A phenylalanine, exposed on a helix with arginines nearby, sat in the middle of our site on the target, a bacterial methylenetetrahydrofolate reductase. Every structure here was predicted, and every verdict on binding was inferred from those models, with nothing measured.

The target sequence was: MRIRDRLDQKVPAMSFEFFPPKDEMGFWDLYRTIESLRPLRPDYVTVTYGAGGSTRRKTIELVSRIKSDIGLETMAHMTCVGATRDEIQTVLDELNRRGIENVLALRGDPPEGTDKFEAVEGGFRYASELVAFIKDRYRFCIGAACYPESHPESPSLRSDLDHLKRKVDAGTDFLISQLFFGNEDFYVFCERAQRIGIRVPIIAGIMPILSVRQIKRFTQMCGAKIPPDLRRRIEAVEDDPEAVRHIGMFHATRQCLDLIAHGVAGIHFYTLNRSTATRAIFQYLRTEQGGTAAP

The starting minibinder, 81 residues long, was: NSSSSFKISEKVLKFVENYFKDNKEVREKLLKFLKENKGSEDKDAFILKALFFLDELEKQGLLTDSQINAIIKILRKDMKQ

Predicted starting complex, target first:
Amino acid sequence: MRIRDRLDQKVPAMSFEFFPPKDEMGFWDLYRTIESLRPLRPDYVTVTYGAGGSTRRKTIELVSRIKSDIGLETMAHMTCVGATRDEIQTVLDELNRRGIENVLALRGDPPEGTDKFEAVEGGFRYASELVAFIKDRYRFCIGAACYPESHPESPSLRSDLDHLKRKVDAGTDFLISQLFFGNEDFYVFCERAQRIGIRVPIIAGIMPILSVRQIKRFTQMCGAKIPPDLRRRIEAVEDDPEAVRHIGMFHATRQCLDLIAHGVAGIHFYTLNRSTATRAIFQYLRTEQGGTAAP
Amino acid sequence: NSSSSFKISEKVLKFVENYFKDNKEVREKLLKFLKENKGSEDKDAFILKALFFLDELEKQGLLTDSQINAIIKILRKDMKQ
């Protein structure tokens, strides 16, 4: 199933993101996690792309086995950093041969400790070039990333939107946003994207804050803004991990309910391979709000 | 993911009966909710249902923020056992 075709039929589409585990035991734990989500009927699941050739093979194997063995639709992440066109084409050929229909086209981050990363000779510099390459040679449904919040290092919001427009025009079928904690940032972003002619569906990326440690990590790594009221409530109970967890889960669930009420195309959960909080949120959305959605 | 059912203890039910002794409507709604959701779900699923139930009662003017915090505190204590 092409994810874009699902987005054209009914909204919201619901999905979960995972990354390849390091070893075989982690692989089986992840299988159990994904199997526990299957009764809630996610529309698809995604698997991130690791650096290096050996982690590329793990991503291909994992998405293929999820689709064939579990029976859930999948999307493979594809990054172009550190890879030649031929290396990327080899991976895309294998994904196609295995019957994978959906890819998320990403540039990828430069290696840790560097602030600038040049493309490998014979590779791509931008995700838009990767999108064009895939579109020209394959029939994949192509997702791409978008960023509701301005990064502090961005030259301008308009420049970011112009780059996004070029990526969409290159053949992107839908967008998944970076995580955000204030829904107004997402709505303003979607309005601005529409004004410059971006017509593809935009899926909201959601991650609950489940610990105080995550606040520091996500504000530092992603530049994500934490709403001041949410930050104060979490900090007021920082010595009680369960209270922090419950505040974060409640906030994320309210985000999702508000997004659904605004007709969002989809909700995509960033799980970090841990499922109990995101599964509980998804269960609430499916059964307590959607379980009464019988015709 | 380790999913296990948990059961609300009698301590929580007694707390609600005593704390809302003078408010029959709220007491009955809370006891009904707690009894209907007593032991069929994991802790994360239960606490979300509870948080949204309490939020709805607050919107109706039936609970104050301090009353909600008291209920959540006893629920968290019970869930740690």

Residues numbered above 200 belong to the target, and all others to the binder, whose third helix made most of the contacts. Each variant was built from, and compared with, the best design so far, the incumbent.

We began with D55E and I71V. The binder's Asp55 rested on that target phenylalanine, Phe250, while Ile71 had no lasting contact. The pair seemed to help predicted binding and became the incumbent. Glu55 kept Phe250 and added a salt bridge to Arg254, and Val71 stayed off the target. The longer acid may have helped, but either substitution could have been responsible.

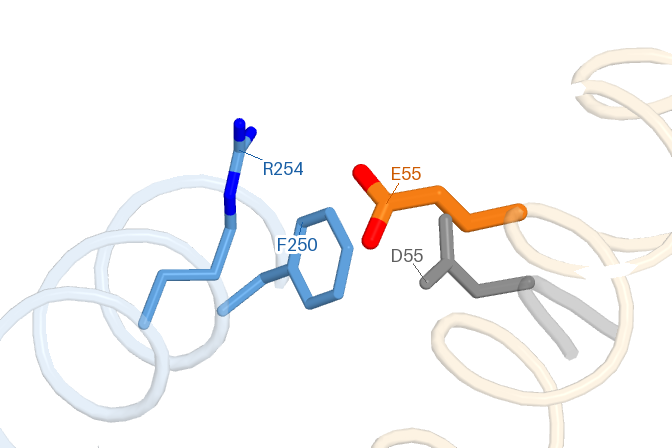
D55E is shown beside Phe250 and Arg254, with the old side chain gray, the new one orange and target residues blue. Each close-up shows one of several predicted models, with close polar atoms joined by dashes; the text follows the consensus of the predictions, so the two can differ.

Next came L48I and D65L. Leu48 lay against Met249, Phe250, Ala280, Ile281 and Tyr284, while Asp65, on helix 4, had no steady partner. Computed binding was far tighter, and both were carried forward. Ile48 traded Phe250 for Thr253, and Leu65 settled against Arg232 and Arg233. Arginine's carbon stem can support hydrophobic packing, so either that patch or a better fit at 48 could explain the gain.

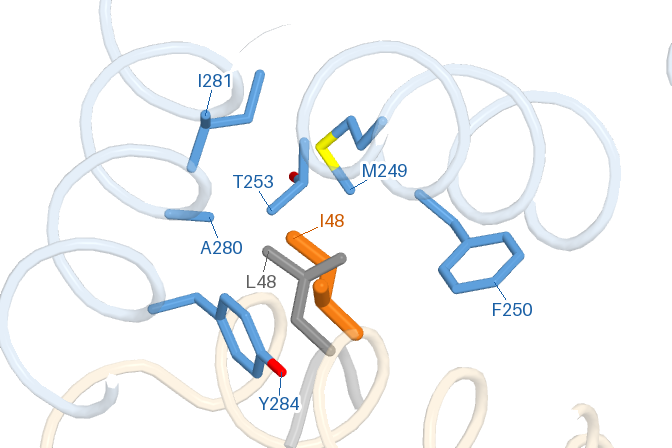
L48I is shown among Met249, Phe250, Thr253, Ala280, Ile281 and Tyr284.

Let's talk about I68F, on helix 4, where isoleucine only grazed Arg233. It hurt predicted binding badly. Phenylalanine reached the target no better, and Asp42 and Ala45 lost Ala280, perhaps because the bulky ring shifted the binder's helices.

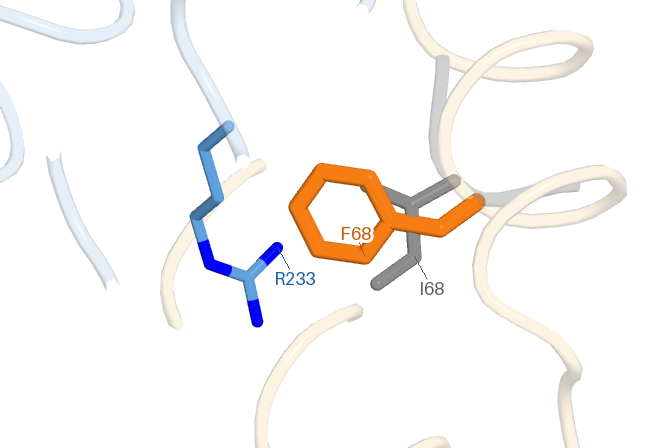
I68F is shown near Arg233.

K59E reversed a helix 3 charge that had no stable target contact. The prediction was strongly unfavorable. Glu59 found no partner either, but neighboring Glu58 lost its salt bridge to Arg232, and Ile48 lost Ala280, suggesting an indirect effect.

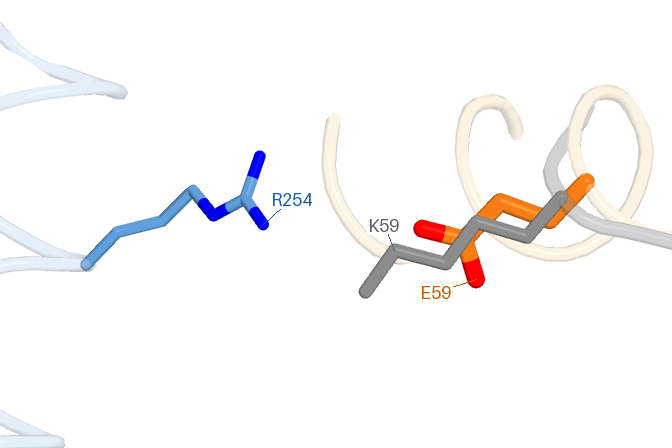
K59E is shown with Arg254.

E58D shortened that neighbor, which bridged to both Arg232 and Arg233. The change seemed to hurt modelled binding greatly. Asp58 held neither arginine: the charge was the same, but one methylene less probably left it out of reach.

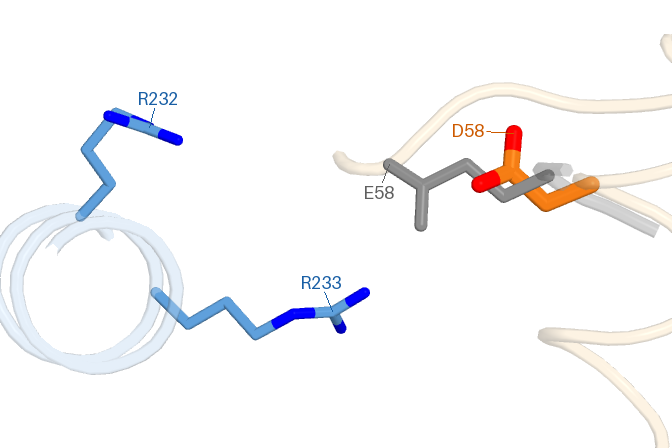
E58D is shown with Arg232 and Arg233.

F52L came with R76P. Phe52 touched Phe250, Thr253, Arg254, Leu257 and Tyr284, while Arg76 paired with Asp240 and lay along Glu242, Ala243 and His246. Computed binding was far weaker. Leu52 kept only the two aromatics, and Pro76 merely brushed His246. Lost packing, the lost salt bridge and proline's tendency to disrupt helices could all have contributed.

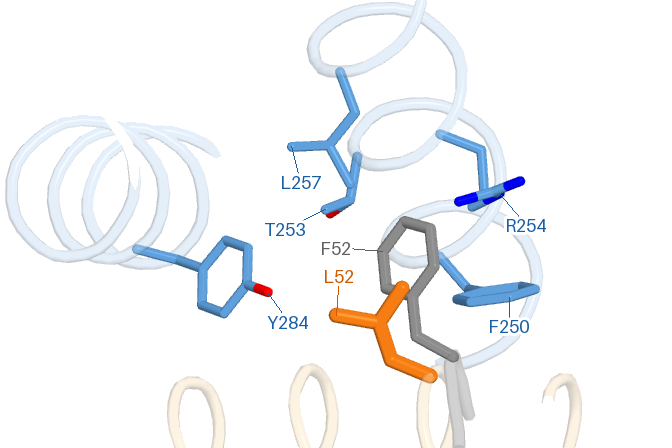
F52L is shown among Phe250, Thr253, Arg254, Leu257 and Tyr284.

Consider A45Y, where alanine sat against Ala280 and Gln283. It left predicted binding about the same, so the incumbent stayed. Tyr45 touched Gln283 and Tyr284 and hydrogen-bonded to Glu288, but losses elsewhere, including packing on Ala280, may have cancelled those gains.

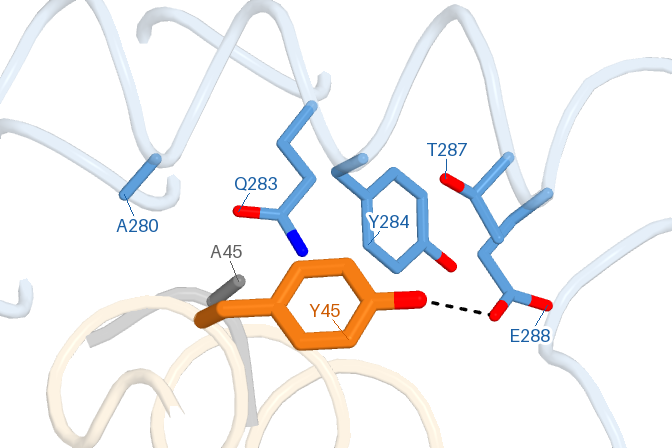
A45Y is shown with Ala280, Gln283, Tyr284 and Glu288.

D44N and R76F removed two charges. Asp44 bridged to Arg245, hydrogen-bonded to His246 and touched Met249, while Arg76 held the patch around Asp240. The prediction was strongly unfavorable, and the binder could not be placed reliably, leaving no new contacts to read. Losing both salt bridges was a plausible cause.

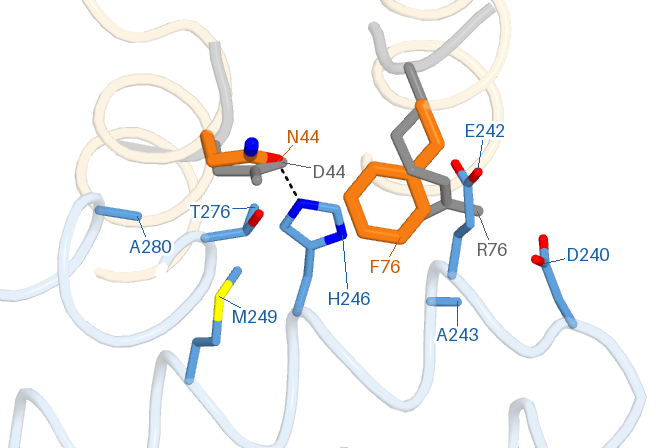
D44N and R76F are shown with Asp240, Glu242, His246 and Met249.

A45D and L51Y replaced the alanine on Ala280 and Gln283 and a leucine on His246 and Phe250. Together they seemed to hurt predicted binding. Tyr51 added Ile247, but Asp45 only skimmed the surface, possibly because a carboxylate is costly to bury without a partner.

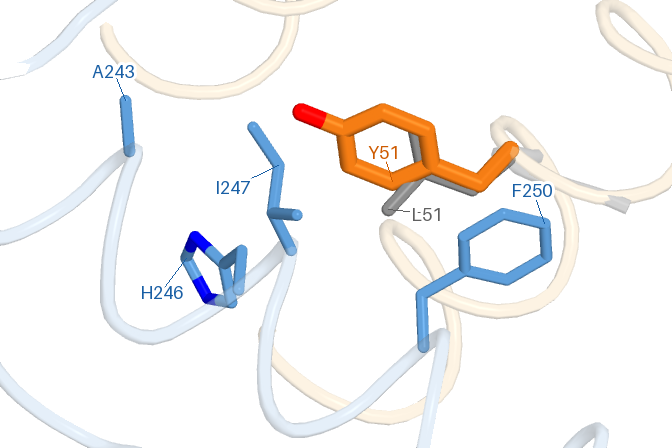
L51Y is shown with Ala243, His246, Ile247 and Phe250.

E55D restored the original aspartate. In the incumbent, Glu55 touched Phe250 and bridged to Arg233 and Arg254, with Asp229 close by. Computed binding was tighter, making this the new incumbent. Asp55 kept Arg233 and Phe250, gave up Arg254 and no longer crowded Asp229. Relief from like-charge repulsion probably outweighed the lost bridge. The first variant's gain may therefore have come from I71V, or depended on the earlier surroundings.

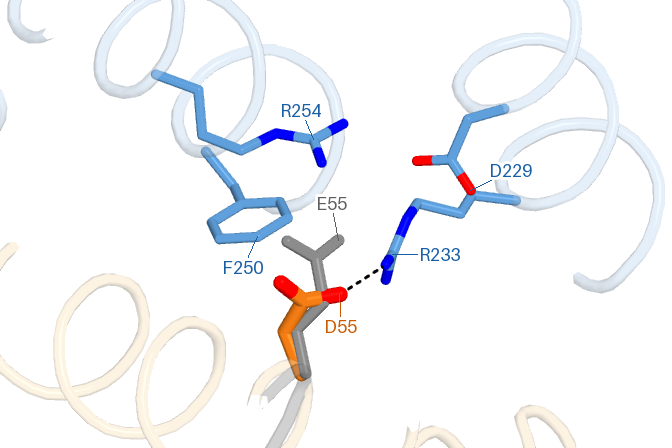
E55D is shown with Asp229, Arg233, Phe250 and Arg254.

Now take A45G with L51T, where Ala45 rested on Ala280 and Leu51 on His246 and Phe250. This variant hurt modelled binding. Gly45 hardly met Ala280, and Thr51 lost His246. Both new residues offer less nonpolar surface and favor helices less, so either could have been the cause.

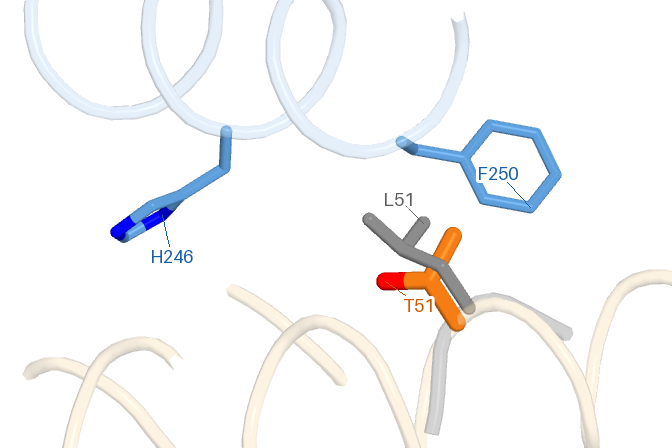
L51T is shown with His246 and Phe250.

I47M and F53L changed an isoleucine lying on His246 and a phenylalanine with no regular target contact. The prediction was unfavorable. Met47 kept His246 and Leu53 stayed off the target, but Arg76 lost His246 and Asp44 came close to the like-charged Glu242. A small shift in the binder's seating may have been to blame.

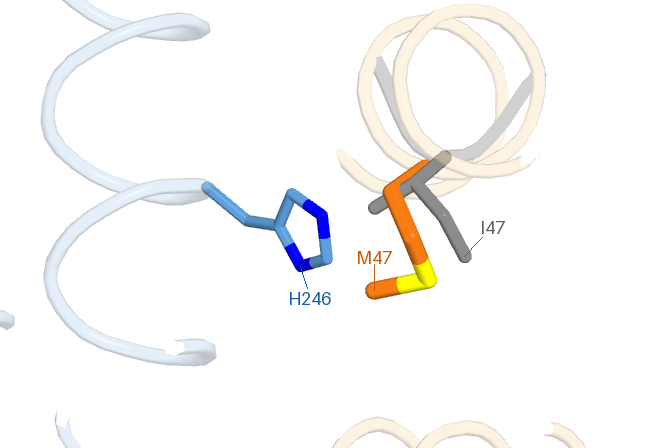
I47M is shown beside His246.

K38A and N69A trimmed a loop lysine without a steady partner and an asparagine resting on Val237. The pair seemed to hurt predicted binding. Ala69 scarcely reached Val237, and Glu58 lost Arg233. Helix 4 may have lost support, though an effect of the loop could not be excluded.

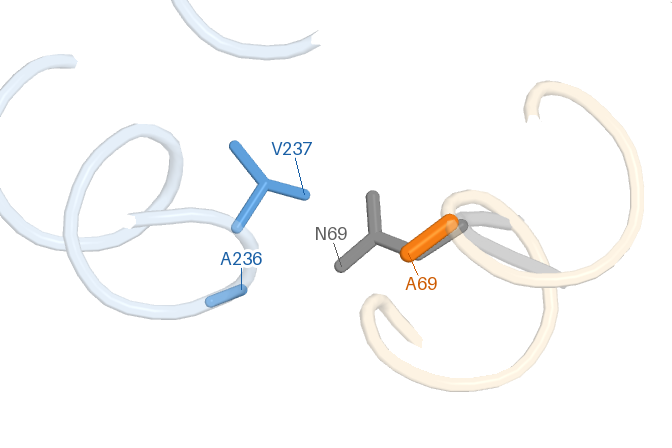
N69A is shown with Ala236 and Val237.

F52Y and L65W enlarged Phe52, nestled between Phe250 and Tyr284, and Leu65, which lay on Arg232, Arg233 and Ala236. Computed binding was weaker. Tyr52 lost Thr253, Trp65 lay on Arg233 and Phe250, and Glu58 lost both salt bridges. The hydroxyl may have suited a largely nonpolar pocket poorly, or the indole may have displaced the arginines.

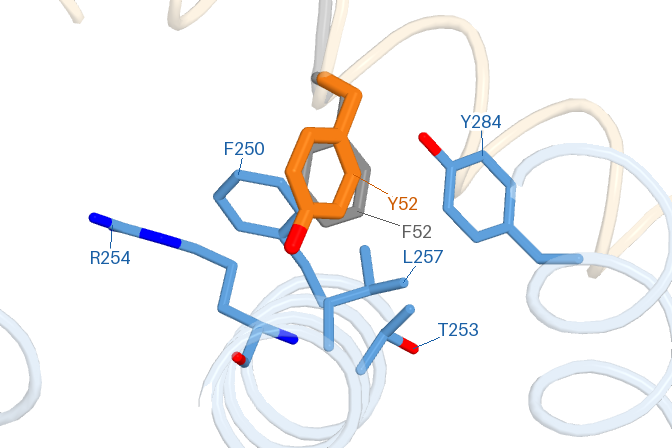
F52Y is shown among Phe250, Thr253, Arg254, Leu257 and Tyr284.

Let's return to I68F, this time in an incumbent where Ile68 had no persistent target contact. Again it hurt predicted binding badly. Phe68 stayed off the target, while Ala45, Ile48 and Glu58 each lost a partner, consistent with crowding inside the binder.

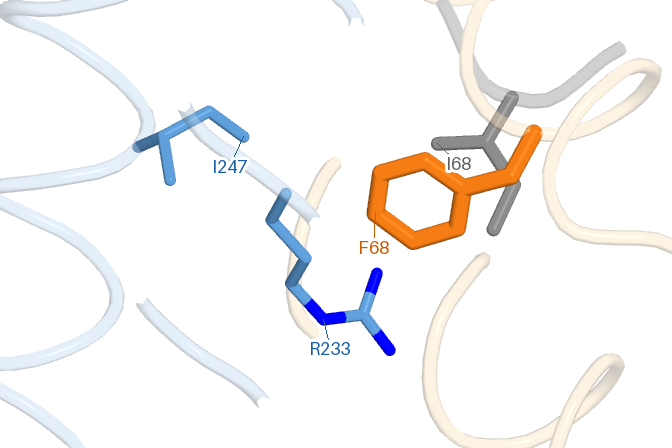
I68F is shown with Arg233 and Ile247.

D42S and R76Q replaced a loop aspartate touching Ala280 and the arginine paired with Asp240. The prediction was unfavorable. Ser42 hydrogen-bonded to Gln283, Gln76 did so to His246, and Lys80 paired with Glu242, but these apparently did not make up for losses that included the Asp240 bridge.

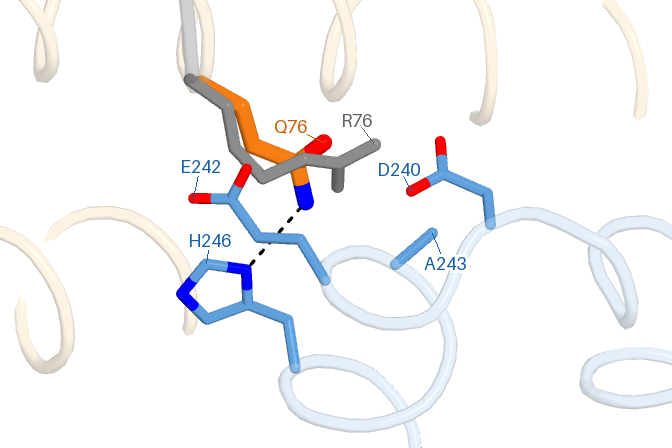
R76Q is shown with Asp240, Glu242, Ala243 and His246.

The best design overall was thus the E55D variant, which differed from the start by L48I, D65L and I71V. It was predicted to bind far better than the start, with a confidently modelled interface.

Its sequence was: NSSSSFKISEKVLKFVENYFKDNKEVREKLLKFLKENKGSEDKDAFIIKALFFLDELEKQGLLTLSQINAVIKILRKDMKQ

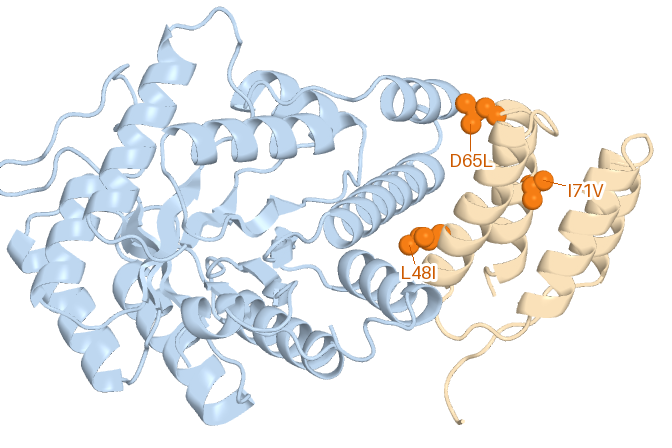
The final complex is shown with the target pale blue, the binder pale orange and side chains that differ from the start as orange spheres.

So what did this target want? The predictions favored a hydrophobic face on helix 3, with Ile48, Leu51 and Phe52 covering the surface around Met249, Phe250 and Tyr284, and Ile47 on His246. Position 45 accepted alanine or tyrosine. On helix 4, they favored Leu65 against the arginines and Asn69 on Val237. Around that core, they preferred complementary charges of suitable length: Asp44 for Arg245, a short Asp55 for Arg233, a longer Glu58 for Arg232 and Arg233, and Arg76 for Asp240.

They argued against shortening Glu58, or placing glutamate at 59 or phenylalanine at 68, even though those two positions hardly met the target. With less certainty, since the substitutions came in pairs, they also disfavored replacing Arg76, shrinking the hydrophobic core, or adding larger aromatics at 51, 52 and 65.